Biochemist: The target is a Sel1 repeat protein from Dialister.

Target sequence: MGIRFYQGACRNDAKALAFFREADRLGHMKAGRWIGLLYANGKGVPRDFKKAASWYKKSADKGDITATWLLGELYEKGEGLSQSYEKTFSLYQRAAERTDIIGAPAMTRLGRLYEKGLGCPKDTAKAEELYQKAAEAGYEEAKADLARLHG

Starting minibinder: STEGMTPLELMDRLFRAMTSPDSHSEEATEIKQESLSAIAAFLDEQDDPELERLFLRAFKAALAVSDTPPDDPEYARRYARYERLLAEFNAAA

Predicted starting complex, target first:
Amino acid sequence: MGIRFYQGACRNDAKALAFFREADRLGHMKAGRWIGLLYANGKGVPRDFKKAASWYKKSADKGDITATWLLGELYEKGEGLSQSYEKTFSLYQRAAERTDIIGAPAMTRLGRLYEKGLGCPKDTAKAEELYQKAAEAGYEEAKADLARLHG
Amino acid sequence: STEGMTPLELMDRLFRAMTSPDSHSEEATEIKQESLSAIAAFLDEQDDPELERLFLRAFKAALAVSDTPPDDPEYARRYARYERLLAEFNAAA
């Protein structure tokens, strides 16, 4: 049996999805988030924000920090869900309880809500604090936001 | 692109995307989907249940590593298990 694998454009997206679904069924937290991302980005499946939201929520309920703020983004943009800054704020706040690099995208996004007063009273000092914490965790996007705020 | 990659190279590509700090990015998501789709096509073409079982074991071990913070005491053990199972899959492929 040769080990050579020349598929050219050959793909099996349905079977790939089935492998991710199997991993989710067995309790692997990230699998559900990854399935959600496939639907949100239309990778191997037609784009479907309602399905993305459902999969993100499943993973977020299991404690997946990234799925929690990804669900928040869908609420922020009204993609597959009715737009809601209140729900966005709550989800980013939950995810931002994690203060390392995993939580840094959420801290940054929460900071942007405070800066604009979206879903919360405007609080530029709190925004700066969140950007600083995310930047200290190594999150480059937060460094840009902090620099802009100080501008 | 997955063109011309061996199953070992595809698994390594998939694993790196799964364990990347930017695993949620559109780029990492595409890499994971493309790599797994190519592996799935390879497995379907081989039509060998034992080879698929070996892949699933290696894939599940990769998931366990991706779910483990690098500073977790279990990280090294889970990584070693992934490497062993990957080697078993590669030897059979």

Structural biologist: Every structure and binding effect here is predicted, not measured.

Biochemist: Binder Ala40 touches target Lys15, and binder Phe59 rests on target Phe19. Is A40L/F59M bad news for binding?

Structural biologist: Yes, predicted binding suffers badly, and no reliable pose emerges. Leucine may crowd a tight spot, or methionine may miss the aromatic stacking.

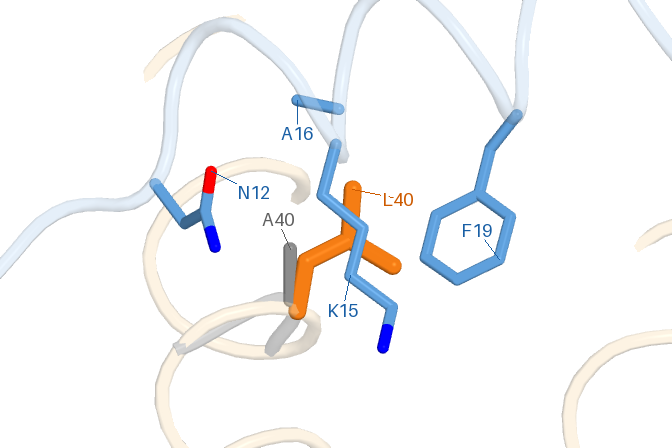
A40L overlaid on the earlier pose near Lys15 and Phe19, with the old side chain gray, the new orange and target residues blue. Throughout, dashed lines are the polar contacts of just the one model drawn; some don't hold up in repeat predictions, and the text doesn't count them.

Biochemist: Suppose A40Y/A41Q goes in, where the binder's alanines meet target Lys15 and Cys10/Arg11, respectively. An upgrade?

Structural biologist: No, a large predicted downgrade, with no convincing placement. Both failures enlarge binder position 40, suggesting limited room, though neither isolates it.

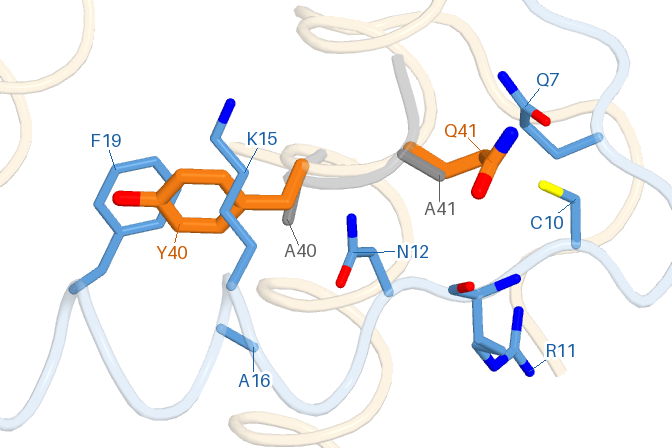
A40Y/A41Q overlaid on the earlier pose near target Cys10, Arg11 and Lys15.

Biochemist: Binder Gln33 hydrogen-bonds to target Asp13 and lies against Leu38, Lys43 and Gly44. Does Q33N make a stronger partner?

Structural biologist: No, a far weaker one is predicted, its pose uncertain. A shorter polar side chain probably fills this pocket poorly.

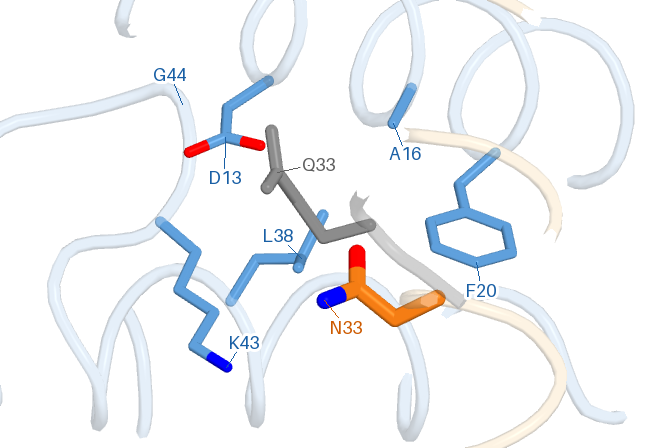
Q33N near target Asp13, Leu38, Lys43 and Gly44.

Biochemist: F59N/K60Q changes the binder residues against target Phe19 and Leu26. Binding up, down or flat?

Structural biologist: Sharply down in the prediction, without a trustworthy pose. Losing binder Phe59's hydrophobic ring is a plausible cause, but the replacements come together.

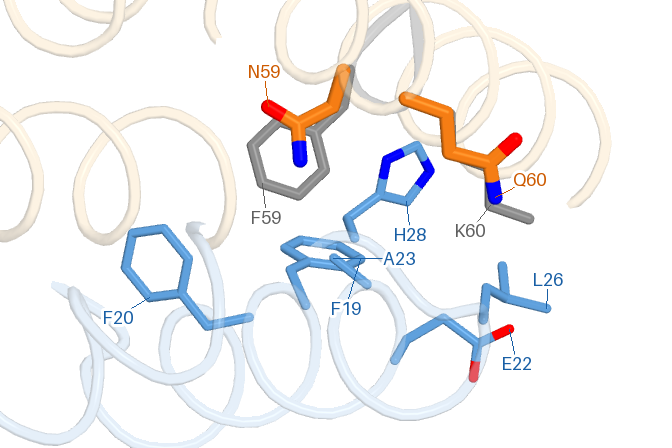
F59N/K60Q overlaid on the earlier pose near target Phe19 and Leu26.

Biochemist: Q33F/P69D replaces that same binder glutamine and a loop proline with no steady target contact. Bad news?

Structural biologist: No, good news: predicted binding rises, and this mutant becomes the incumbent. Binder Phe33 gives up the hydrogen bond but nestles among target Asp13, Ala16, Leu38, Lys43 and Gly44. Binder Asp69 forms a salt bridge with target Arg98. Better pocket filling, charge pairing or both could be responsible.

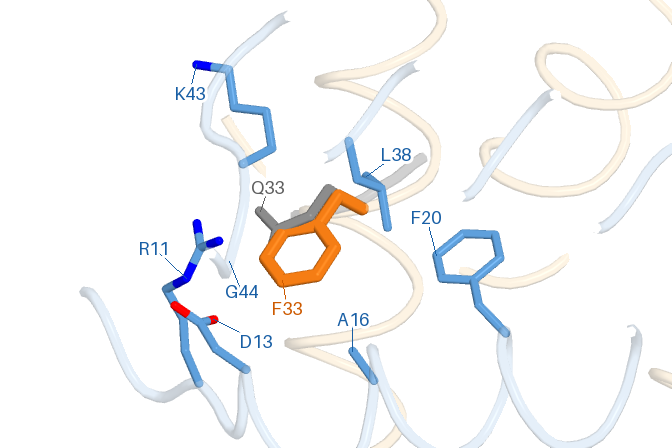
Q33F near target Asp13, Ala16, Leu38 and Lys43.

Biochemist: Binder Ala41 touches target Cys10 and Arg11, while binder Glu45 pairs with target Arg4. Would A41V/E45Y be an upgrade?

Structural biologist: No, a predicted downgrade. Binder Val41 adds target Asn12, and binder Tyr45 leans on target Tyr6, but the salt bridge disappears. Binder Asp69 also sits near target Asp100, a like charge. Those electrostatic costs may outweigh the packing.

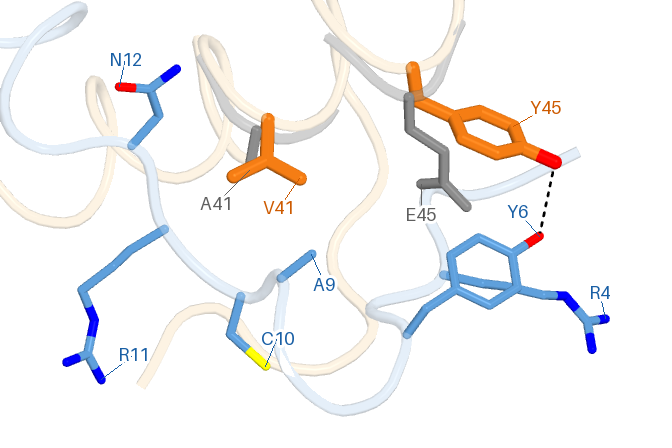
A41V/E45Y near target Arg4, Tyr6, Cys10 and Asn12.

Biochemist: Binder Thr29 lies against target Leu37. Does T29V give a stronger partner than the incumbent?

Structural biologist: No, an equivalent one is predicted. The similarly shaped valine keeps that contact, so the hydroxyl seems dispensable.

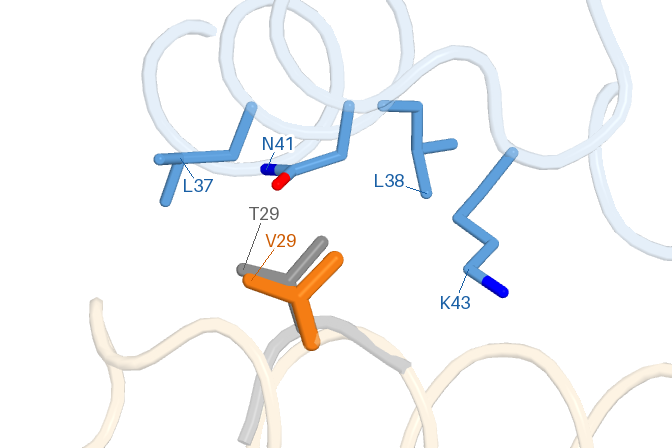
T29V near target Leu37.

Biochemist: And T29N at the same spot: up, down or flat?

Structural biologist: Flat, as modelled. Binder Asn29 touches target Trp34 as well as Leu37, while binder Ser23 loses its hydrogen bond to Trp34. Position 29 appears tolerant, and threonine stays.

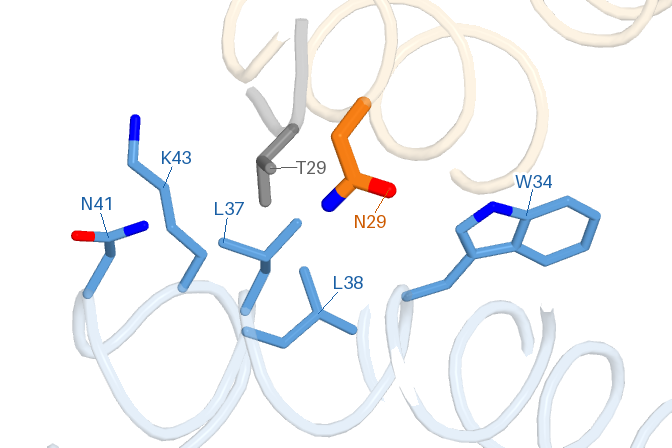
T29N near target Trp34 and Leu37.

Biochemist: Binder Lys60 touches target Leu26, and binder Leu63 meets target Ala23, His28 and Trp34. Is K60L/L63M bad news?

Structural biologist: No, predicted binding improves, giving a new incumbent. Binder Leu60 covers target Ala23 and Leu26, while binder Met63 extends to target Lys30 and Ala31. Fuller nonpolar packing probably helps, though this mutant cannot divide the credit.

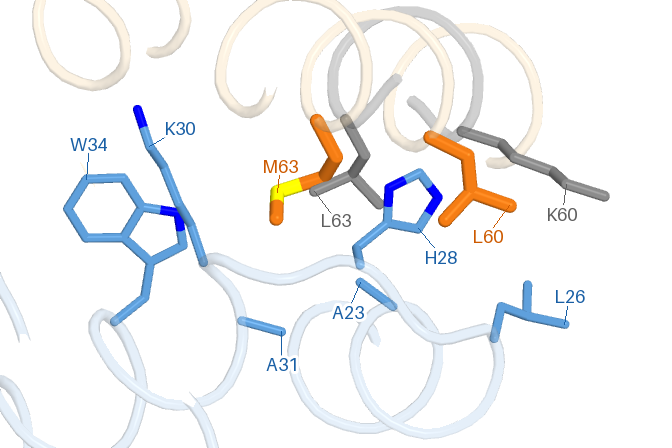
K60L/L63M near target Ala23, Leu26, His28 and Trp34.

Biochemist: Binder Ser23 now hydrogen-bonds to target Arg33 and touches Trp34. Suppose it takes S23D. An upgrade?

Structural biologist: Yes, a predicted upgrade, and it is carried forward. Binder Asp23 forms salt bridges with target Lys30 and Arg33 and hydrogen-bonds to Trp34. A carboxylate evidently suits this positive patch, even though the binder's N-terminal contacts with target Phe5 and Tyr6 are lost.

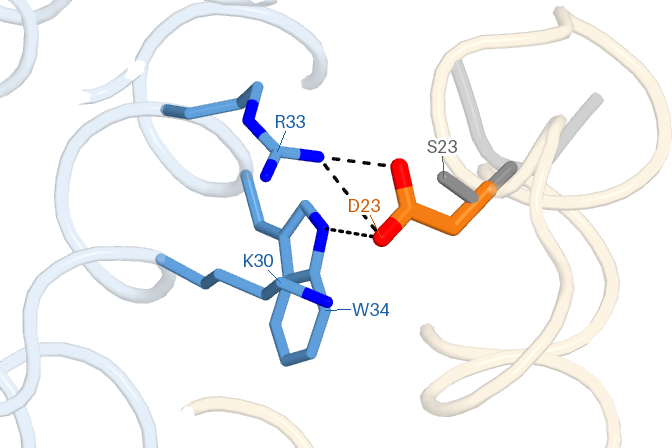
S23D near target Lys30, Arg33 and Trp34.

Biochemist: Binder Leu60 covers target Ala23 and Leu26. Binder Asp67 hydrogen-bonds to target His28 and the Met29/Lys30 backbone. Is L60Y/D67E a stronger partner?

Structural biologist: No, they are predicted to be comparable, so the incumbent stays. Binder Tyr60 also reaches target His28. Binder Glu67 keeps the backbone bonds and touches target Lys30, but no longer hydrogen-bonds to His28. Gains and losses may cancel.

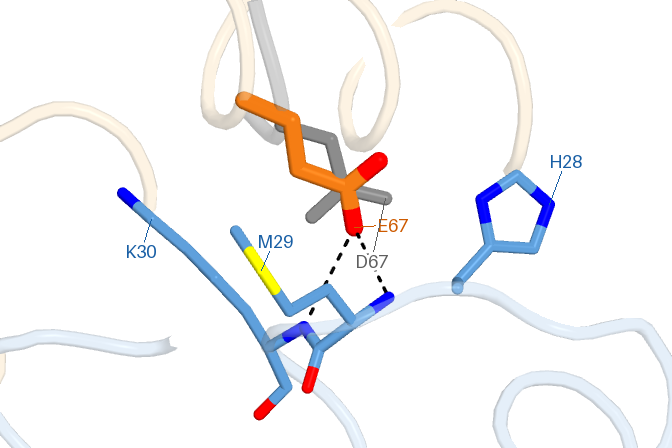
D67E near target His28, Met29 and Lys30.

Biochemist: Binder Glu26 grazes target Asn41 and Lys43, and binder Phe33 fills the pocket by target Leu38. E26N/F33I: up, down or flat?

Structural biologist: Predicted flat, and not kept. Binder Asn26 only brushes target Asn41, and binder Ile33 retains just target Leu38. The contacts don't explain why so little changes, but nonpolar packing on Leu38 may be enough.

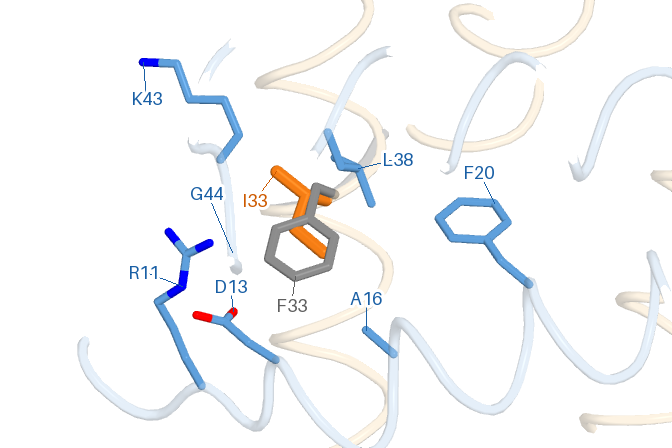
F33I near target Ala16, Leu38 and Lys43.

Biochemist: D23F replaces the binder aspartate engaging target Lys30, Arg33 and Trp34. Bad news?

Structural biologist: Yes, predicted binding suffers greatly. Binder Phe23 loses those partners and touches target Thr66, which binder His24 no longer reaches. The ring cannot supply the polar bonds and may disturb the loop.

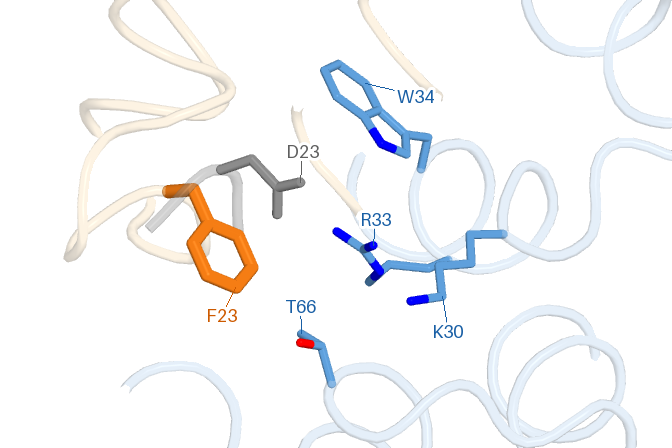
D23F near target Lys30, Arg33, Trp34 and Thr66.

Biochemist: Binder Glu30 forms a salt bridge with target Lys43. Would E30Y be an upgrade?

Structural biologist: No, more of a wash in the prediction. Binder Tyr30 still lies against that lysine, and binder Glu34 takes over the salt bridge, perhaps compensating. Glu30 stays.

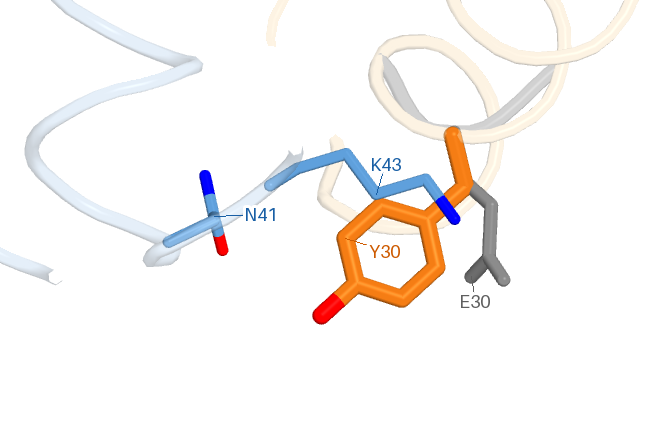
E30Y near target Asn41 and Lys43.

Biochemist: Binder Met63 contacts target Ala23, His28, Ala31 and Trp34. Does reverting it, M63L, give a stronger partner?

Structural biologist: No, an equivalent one by prediction, so methionine remains. Leucine loses only target Ala31. This suggests K60L contributed more to the earlier joint gain.

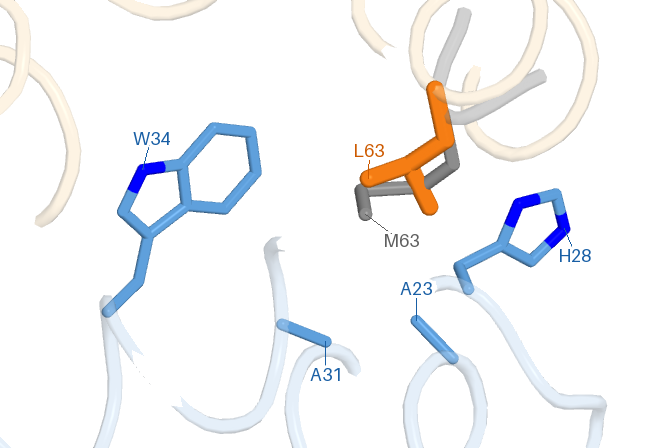
M63L near target Ala23, His28, Ala31 and Trp34.

Biochemist: Binder Glu26 skims target Asn41 and Lys43, and binder Ala41 meets target Cys10 and Arg11. E26K/A41V: up, down or flat?

Structural biologist: Flat, as computed. Binder Lys26 hardly touches the target, while binder Val41 adds target Ala9 and Asn12. Target Lys43 switches its salt bridge from binder Glu30 to Glu34. Valine seems tolerated, pointing to E45Y as the likelier liability in A41V/E45Y.

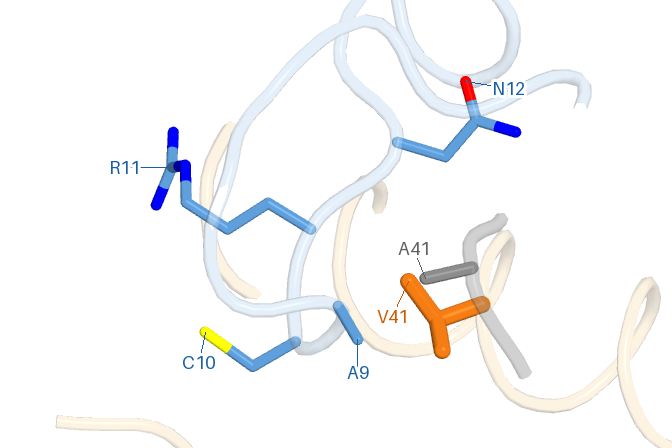
A41V near target Ala9, Cys10, Arg11 and Asn12.

Biochemist: Which design comes out best overall?

Structural biologist: The one carrying S23D/Q33F/K60L/L63M/P69D, with a confidently modelled interface and far better predicted binding than the start.

Its sequence is: STEGMTPLELMDRLFRAMTSPDDHSEEATEIKFESLSAIAAFLDEQDDPELERLFLRAFLAAMAVSDTDPDDPEYARRYARYERLLAEFNAAA

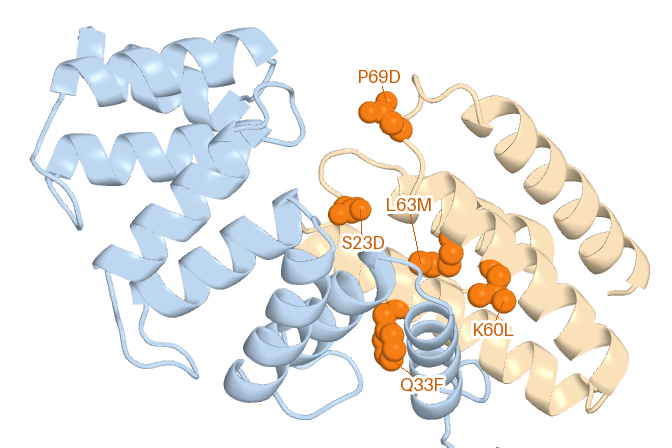
The final complex, with the target pale blue, the binder pale orange and side chains that differ from the start as orange spheres.

Biochemist: What does this target want from a binder?

Structural biologist: The predictions favor a nonpolar core bordered by acidic side chains. Binder Leu36, Leu43, Phe55, Leu56 and Phe59 gather around target Phe19. Binder position 33 takes phenylalanine or isoleucine against target Leu38, position 60 leucine or tyrosine over target Ala23 and Leu26, and position 63 methionine or leucine beside target Trp34.

The clearest gain from one replacement is binder Asp23, facing target Lys30 and Arg33. Binder Glu30 pairs with target Lys43, binder Asp44 and Glu52 with target Lys15, and binder Asp69 with target Arg98. Binder positions 26, 29 and 30 look forgiving.

The predictions argue against phenylalanine at binder position 23 and asparagine at 33. More tentatively, since the evidence comes from paired replacements, avoid enlarging binder Ala40, removing Phe59's ring or trading Glu45 for tyrosine.